Interviewer: An arginine sits between an aspartate and a valine on the helical surface of our target, the DUF5667 domain-containing protein from a Dependentiae bacterium.

The target sequence is: MVKRMLIACMLVAPFAVCTDWLDDIVASYVKHGAFDRVETLSIIEEYREKDNKKRIELEAAAKLGGESSGFFATMRGGSYKAELALLDNQIAYYKKVASSIIEFTENKKEQESFTSALEKLSRYRKRLEELRSKYRKSSSTFDKMKIGTVLAAKETQLASYKAYVKNILI

The starting nanobody, numbered sequentially and not by an antibody scheme, is: QVQLVESGGGLVQAGGSLRLSCVVSGSISSLNLMGWYRQAPGKQRELVAAILSSDTTLYVDSVKGRFTISKDNAKKTVYLQMNSLKPEDTADYFCNLDQINNPNNRVWGQGTQVTVSS

This is the structural model for those sequences.
């Protein structure tokens, strides 16, 4: 039977673009033109709830899985415990992020720093979208190679800056 | 206009319990964050516990296992159950409401004093 896991990845030709919680927070910031703490926390809650649902399903499968393990056996090696531990760590991580955002935004200087980081991320993403559009519209193999090289560099810069922003929160 | 009224503070011996209440008057958005904060003399106000409109709760480490935040949507009331109280819990306790309809429309109560004697 087809298992439909909705992964936060979207094909933007020729690239696969995966989004995470910080990308969704940036999108919320762009949508409102300002930082909204309640909406930001609800986004993090959605990510935590997705993992919590996966955890509940995996626990139920493990409990039922003795003689019926073949029905749920997309998991090789019987490592329910390892996957549960990973999900527990991810759930705890989202709670830390939410707690940090609440505390961080109680300080006006720290809130301004976080808002500036969101603005910078939004500019990185906008430039990547423009470059991806140029890549798709180019008919020249030479131009595609040139644009693709710049794209790769900018994607690396975005990933590095996202990691930096996540480290500030934790 | 939205207003918050805290009650339930007082003097209690160490090891005792108190229950704080925060009654909300006025309209509350469906997406909101409510919290309890405290401020001891000479210190900055600090978060104690928070509850999202989804009922997800968050606690600072110093109160985990001793304090419980909860709410009653029908009564528009948020509670803080404080058990195993310590002298270092002595502070003014404030209720806070933050709502999605932006921007800086956080609402505070006037506070309720909690004093824990040793």

How do they meet?

Designer: Every structure and binding effect here is predicted by computation, and none is measured. That arginine, target Arg37, forms a salt bridge with binder Asp98 in CDR3. Binder leucines cover target Leu41, Ala98 and Ile102, while binder Thr56 hydrogen-bonds to target Glu45 and Arg48.

Interviewer: Each round builds on the best design so far, the baseline. What does A50G/L58Q do?

Designer: In CDR2, Ala50 grazes target Ile102, and Leu58 rests against target Ala98 and Ile102. The variant is a far poorer predicted binder, with no reliable placement. Both mutations remove hydrophobic surface, which may leave Ile102 poorly covered.

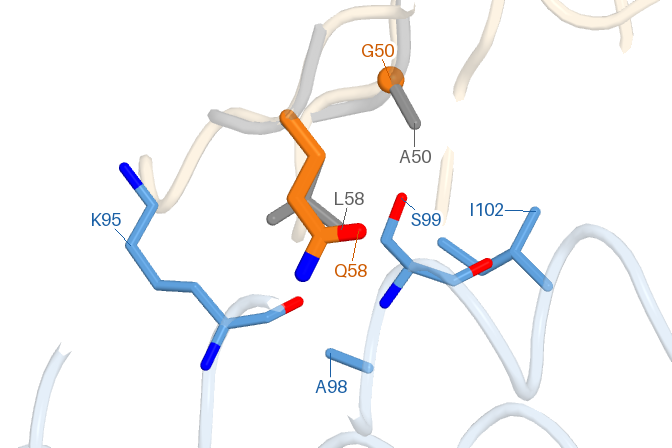
A50G/L58Q laid onto the earlier pose, with old side chains gray, new ones orange, and target residues including Ala98 and Ile102 blue. Here and below, any dashes link polar atoms that lie close in one sampled model; a bond that most other predictions lack is treated as absent in the text.

Interviewer: What about D98R/I100L in CDR3?

Designer: Binder Asp98 pairs with target Arg37, and Ile100 lies against target Val38 and Glu39. The pair is computed to be highly unfavorable, and no trustworthy pose emerges. Arginine facing arginine suggests repulsion, though the leucine may contribute.

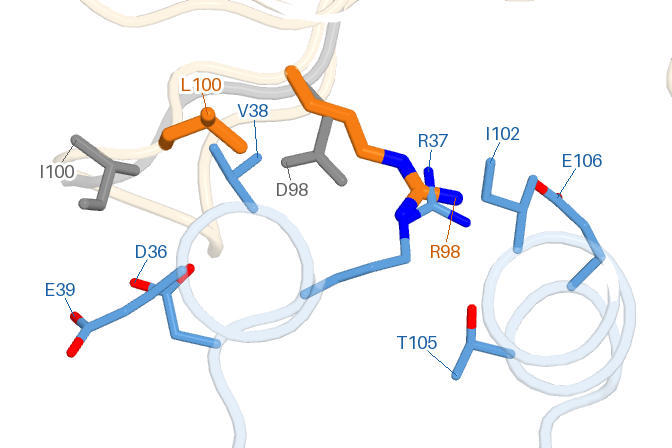
D98R/I100L laid onto the earlier pose near target Arg37, Val38 and Glu39.

Interviewer: And L31F/S54G?

Designer: Leu31 in CDR1 just brushes target Val38, as Ser54 in CDR2 does target Glu45. Predicted binding is far poorer, and the binder's position is uncertain. Such faint starting contacts don't explain so large a loss.

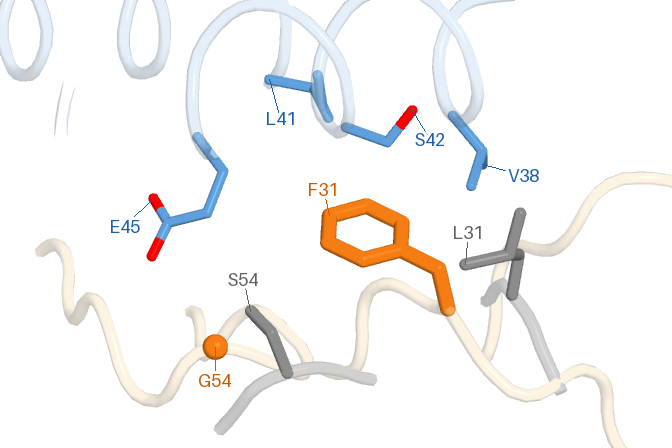
L31F/S54G beside target Val38, Ser42 and Glu45.

Interviewer: How does N32M/L33V/I100L fare?

Designer: In CDR1, Asn32 skims target Val38 and Leu33 meets target Ile102. Binder Ile100 covers target Val38 and Glu39. This is a much poorer predicted binder, without a dependable pose. Reshaping two hydrophobic contacts together may spoil the fit.

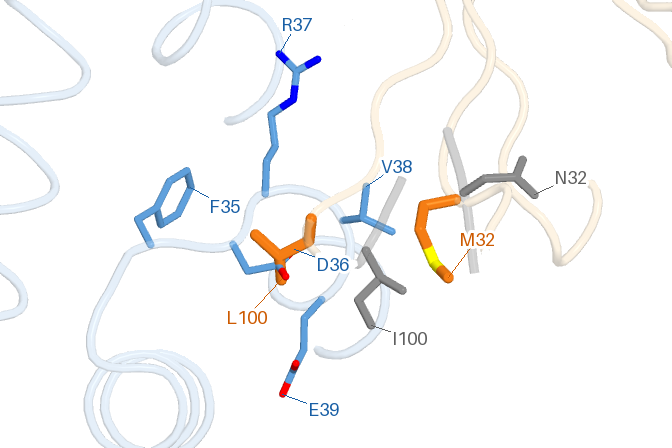
N32M and I100L laid onto the earlier pose near target Arg37, Val38 and Glu39.

Interviewer: What happens with N32S/L58K/D98N?

Designer: Binder Asn32 grazes target Val38, Leu58 covers target Ala98 and Ile102, and Asp98 bridges to target Arg37. The combination is computed to be strongly unfavorable and can't be placed with confidence. Plausibly, asparagine lacks the charge for the bridge, while lysine brings charge to a nonpolar patch.

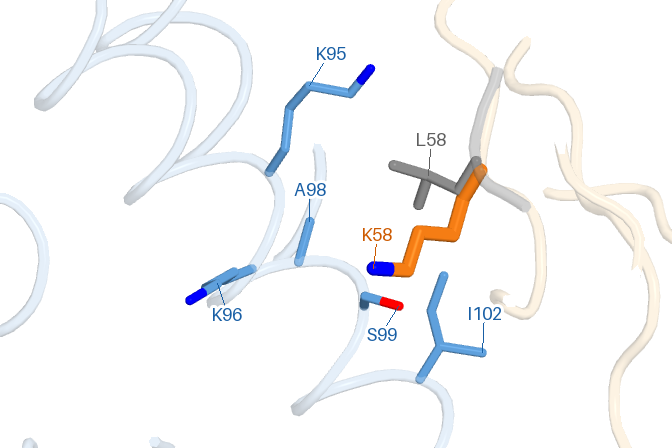
L58K laid onto the earlier pose near target Lys95, Ala98 and Ile102.

Interviewer: And D98A/Q99M?

Designer: Besides its salt bridge, binder Asp98 contacts target Val38, which binder Gln99 scarcely reaches. The result is a far poorer predicted binder with no settled pose. Losing the acid is again a likely cause, though it isn't tested alone.

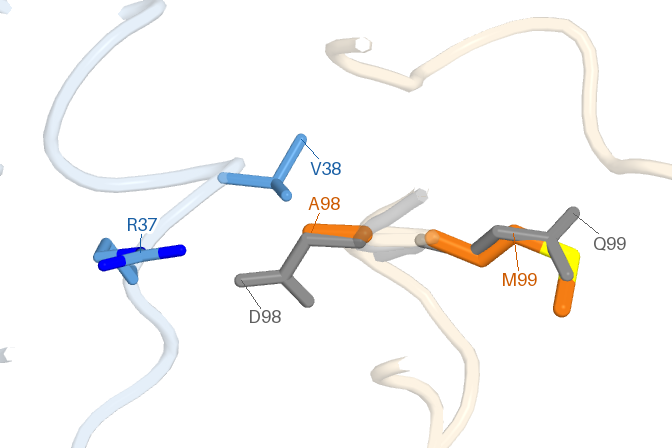
D98A/Q99M laid onto the earlier pose beside target Arg37 and Val38.

Interviewer: What does L58H/I100S/N101K do?

Designer: Binder Leu58 sits on target Ala98 and Ile102, Ile100 on target Val38 and Glu39, and Asn101 has no lasting contact. This is a better predicted binder and becomes the baseline. His58 stays against target Ile102 and hydrogen-bonds to target Ser99 and Glu103, so its polar ring may suit the rim of a hydrophobic patch. Ser100 keeps target Val38, and Lys101 stays free. Binder Leu31 gains packing, while binder Tyr37 and Arg106 lose their bonds to target Glu106. Credit belongs to the mutations as a set.

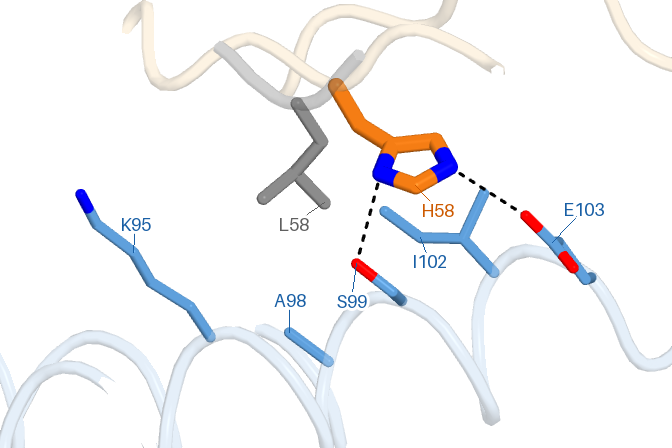
L58H beside target Ser99, Ile102 and Glu103.

Interviewer: How about L33I/N102R?

Designer: Binder Leu33 now only skims target Arg37, Val38 and Leu41, and Asn102 in CDR3 has no steady partner. The pair is computed to be favorable and is carried forward. Ile33 settles against all three, and binder Tyr37 regains its hydrogen bond to target Glu106. Binder Arg102 finds no partner, so isoleucine's branching is the likelier explanation, although the added charge could matter.

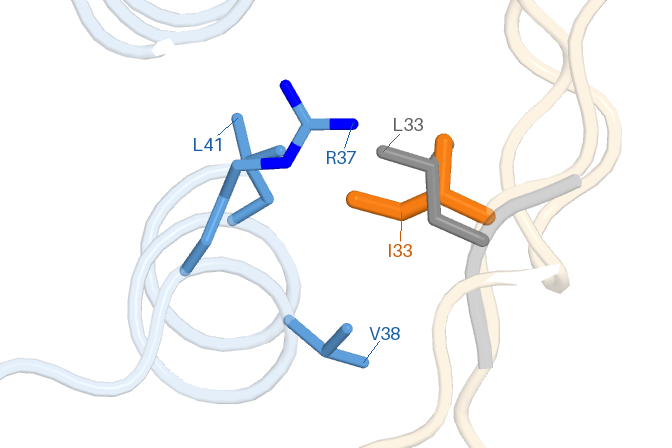
L33I beside target Arg37, Val38 and Leu41.

Interviewer: What comes of N32P/T57L/P103G?

Designer: These span all three CDRs: Asn32 brushes target Val38, Thr57 brushes target Lys95, and Pro103 has no stable contact. Predicted binding is far poorer. The binder shifts, losing packing against target Ser42, Glu45 and Glu106. Pro32 and Leu57 hold nothing, and Gly103 only grazes target Phe35 and Arg37. Adding one proline and removing another may reshape the loops.

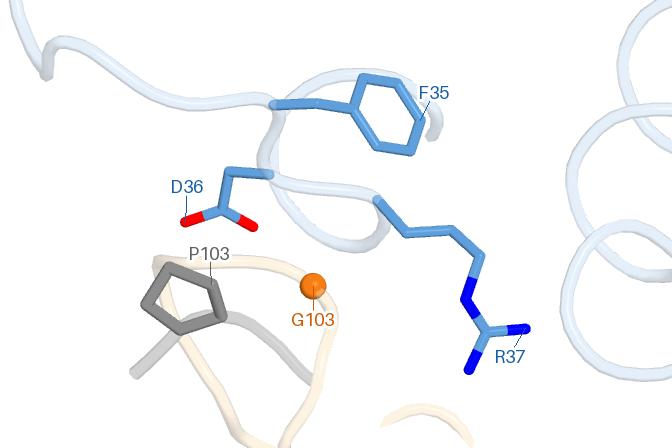
P103G near target Phe35, Asp36 and Arg37, with the old binder laid onto the new pose.

Interviewer: And N32A/S54G/D98Q?

Designer: Binder Asn32 skims target Val38, Ser54 now hydrogen-bonds to target Glu45, and Asp98 pairs with target Arg37. Together they are computed to be unfavorable. Ala32 loses touch, Gly54 bonds through its backbone to target Glu45 and Arg48, and Gln98 hardly reaches Arg37. The backbone bonds probably can't repay the lost salt bridge.

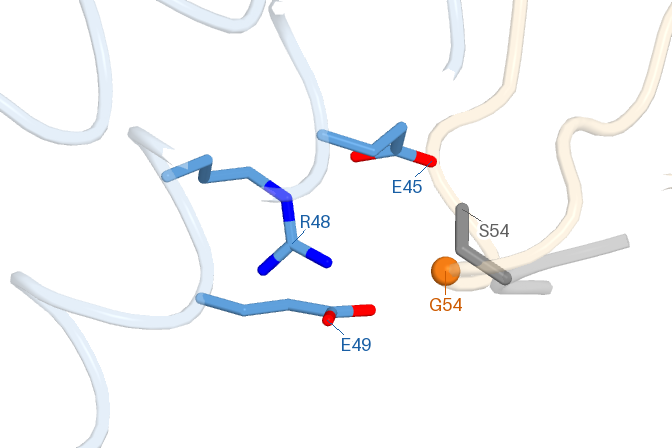
S54G beside target Glu45, Arg48 and Glu49.

Interviewer: What about A50N/S54K?

Designer: Binder Ala50 lightly touches target Ile102, and Ser54 bonds to target Glu45. The variant is a poorer predicted binder. Asn50 presses against Ile102, while Lys54 makes no steady contact, although binder Ser53 picks up a bond to Glu45. The cost may come from setting a polar amide against a hydrophobic residue, or from losing serine's close fit.

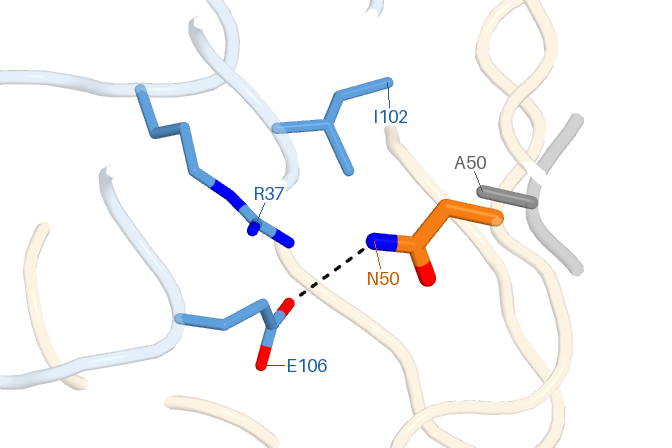
A50N beside target Arg37, Ile102 and Glu106.

Interviewer: How does T56F/D98E turn out?

Designer: Thr56 in CDR2 hydrogen-bonds to target Glu45 and Arg48, and binder Asp98 bridges to target Arg37. This is a better predicted binder and the new baseline. Phe56 gives up those hydrogen bonds but spans target Glu45, Lys95, Ala98 and Ile102. Glu98 keeps the bridge and also lies along Arg37. Both larger side chains probably fill space better, but their contributions can't be separated.

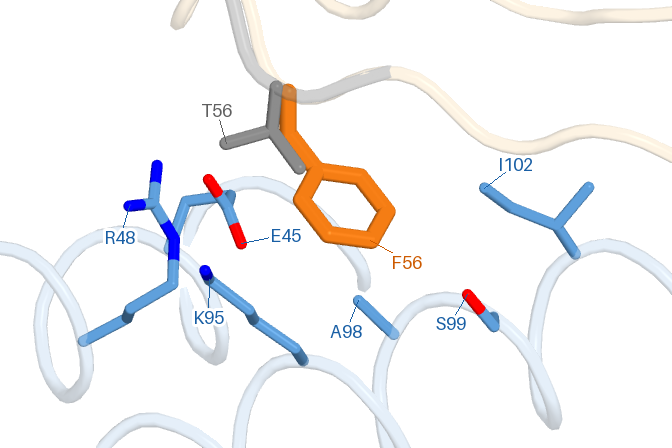
T56F beside target Glu45, Lys95, Ala98 and Ile102.

Interviewer: What does L52F/F56K do?

Designer: Leu52 in CDR2 rests on target Leu41 and Glu45, and binder Phe56 stretches from target Glu45 to Ile102. The change is computed to be very unfavorable. Phe52 retains only Leu41. Lys56 gains a salt bridge to target Glu49 but sits near the like charge of target Arg48 and leaves target Lys95, Ala98 and Ile102. The lost packing and repulsion seem to outweigh the bridge.

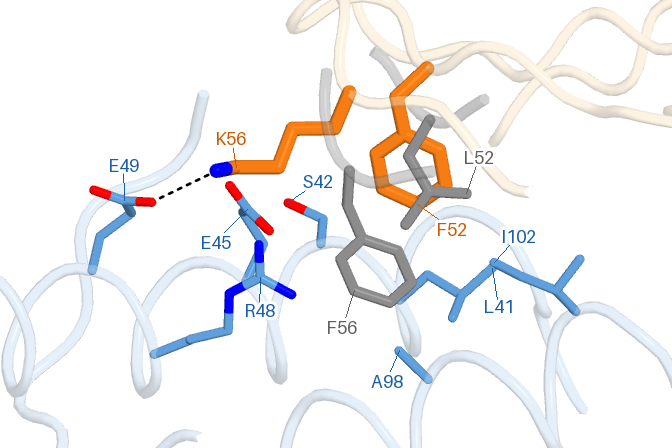
L52F/F56K beside target Leu41, Glu45, Arg48 and Glu49.

Interviewer: And L52W/F56Y/K101Y?

Designer: Binder Leu52 and Phe56 start with those same contacts, and the Lys101 backbone now bonds to target Asp36. A much poorer predicted binder results. Trp52 covers target Leu41, Ala98 and Ile102, Tyr56 lies against target Arg48 and Lys95, and Tyr101 adds packing around target His32. Binder Ser54 and His58 lose bonds to target Glu45 and Ser99, respectively, suggesting that the larger rings crowd CDR2.

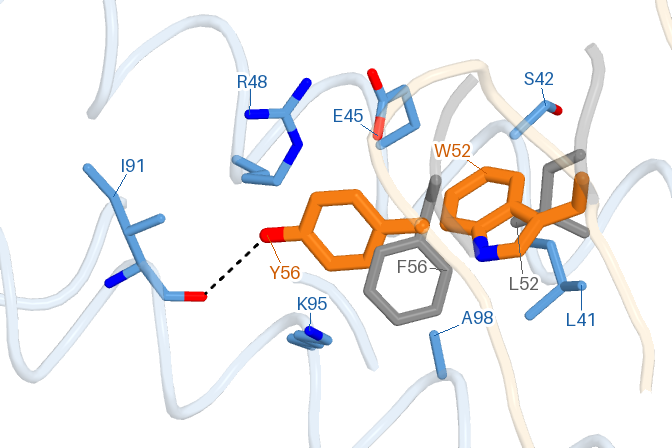
L52W and F56Y beside target Leu41, Arg48, Lys95 and Ala98.

Interviewer: What happens with N32S/F56H?

Designer: Binder Asn32 grazes target Val38, and Phe56 covers target Glu45, Lys95, Ala98 and Ile102. The pair is computed to be unfavorable. Ser32 still grazes Val38, but His56 keeps only Glu45 and Lys95, and binder Tyr37 lets go of target Glu106. A smaller, more polar ring probably serves the hydrophobic patch less well.

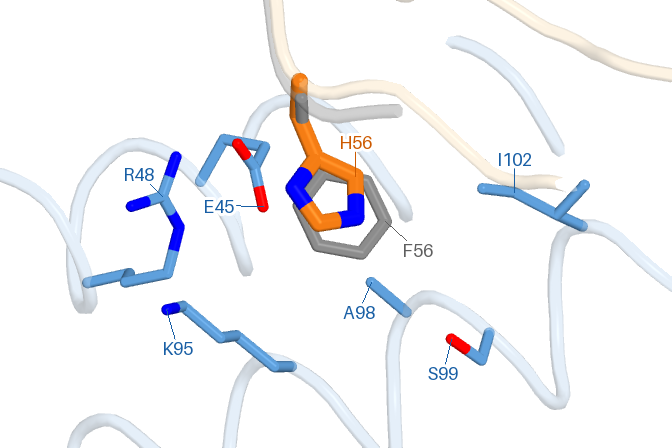
F56H beside target Glu45, Lys95, Ala98 and Ile102.

Interviewer: How about I33L/F56V?

Designer: Binder Ile33 lies on target Val38 and Leu41, while Phe56 reaches across to target Ile102. This is a poorer predicted binder. Leu33 makes only glancing contact, Val56 touches just target Glu45, and hydrogen bonds to target Glu45 and Glu106 disappear. Looser packing at both positions is the likely reason.

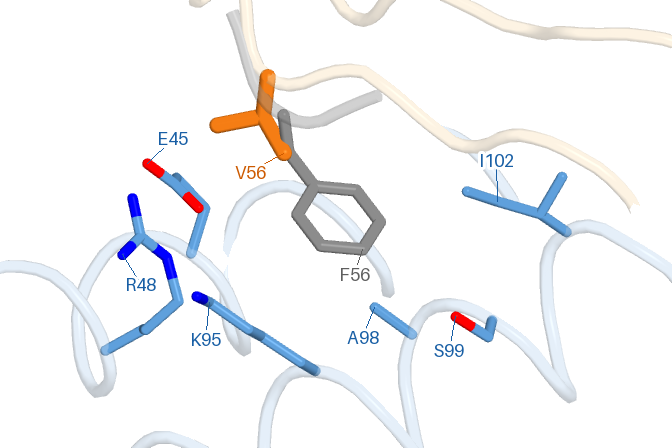
F56V beside target Glu45, Ala98 and Ile102.

Interviewer: What comes of L31F/L52R/E98V?

Designer: Binder Leu31 meets target Ser42, Leu52 covers target Leu41 and Glu45, and Glu98 pairs with target Arg37. The set is computed to be strongly unfavorable, leaving no credible pose. Removing the acid and putting a charge against Leu41 could each be costly.

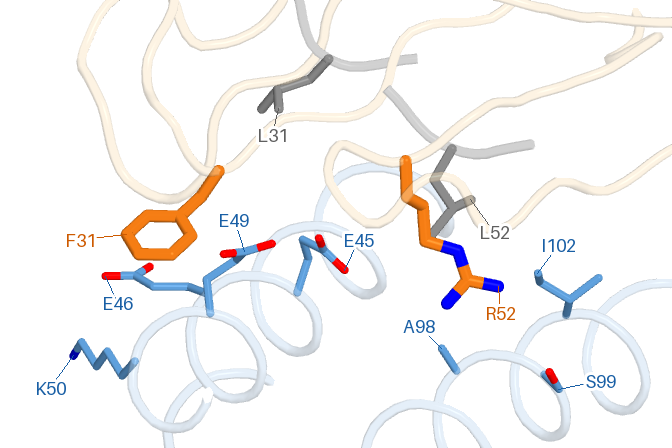
L31F and L52R with target Glu45, Glu49, Ala98 and Ile102.

Interviewer: And S100K/K101Y?

Designer: Binder Ser100 touches target Val38 and hydrogen-bonds to target Asp36, which also bonds to the Lys101 backbone. Predicted binding is essentially unchanged, so the baseline stays. Lys100 keeps Val38 and trades its hydrogen bond for a salt bridge with target Glu39. Tyr101 keeps the backbone bond and rests on target His32, Asp36 and Glu39. The contacts don't explain why these additions bring no gain.

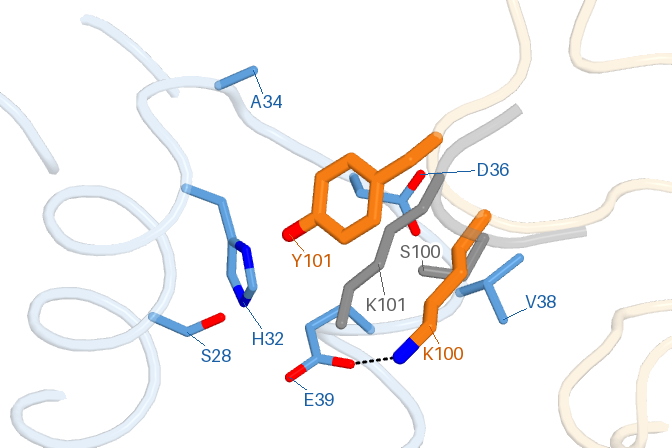
S100K/K101Y beside target His32, Asp36, Val38 and Glu39.

Interviewer: Which design is best overall?

Designer: The one carrying L33I/T56F/L58H/D98E/I100S/N101K/N102R. It is a far better predicted binder than the start, with a confidently modelled interface.

Its sequence is: QVQLVESGGGLVQAGGSLRLSCVVSGSISSLNIMGWYRQAPGKQRELVAAILSSDFTHYVDSVKGRFTISKDNAKKTVYLQMNSLKPEDTADYFCNLEQSKRPNNRVWGQGTQVTVSS

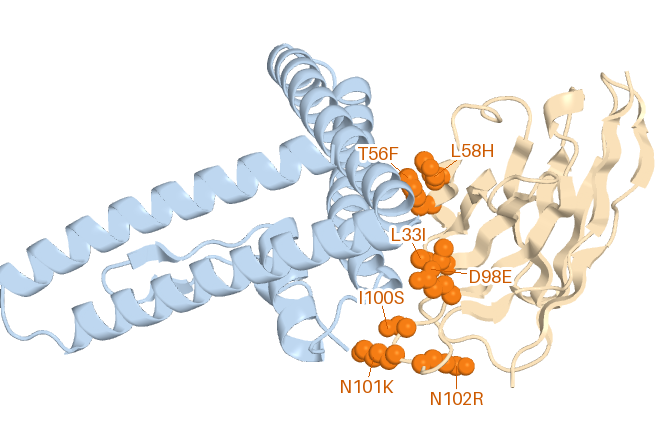
The final complex, with the target pale blue, the binder pale orange and side chains that differ from the start as orange spheres.

Interviewer: So what does this target want from a binder?

Designer: The mutations come in groups, so each preference is an inference. The predictions favor an acid at binder position 98 facing target Arg37, and snug hydrophobic packing: Ile33 on target Val38 and Leu41, Leu52 on target Leu41, and Phe56 reaching target Ala98 and Ile102. Around that core they favor hydrogen bonds from binder Ser54 to target Glu45, binder His58 to target Ser99 and Glu103, and framework Tyr37 to target Glu106. Binder positions 100 and 101 appear more tolerant.

They argue against removing the acid at 98, putting aromatic rings or arginine at 52, using smaller or charged residues at 56, and replacing Ser54 with glycine or lysine. On this surface, a new salt bridge seems a poor trade for lost hydrophobic packing.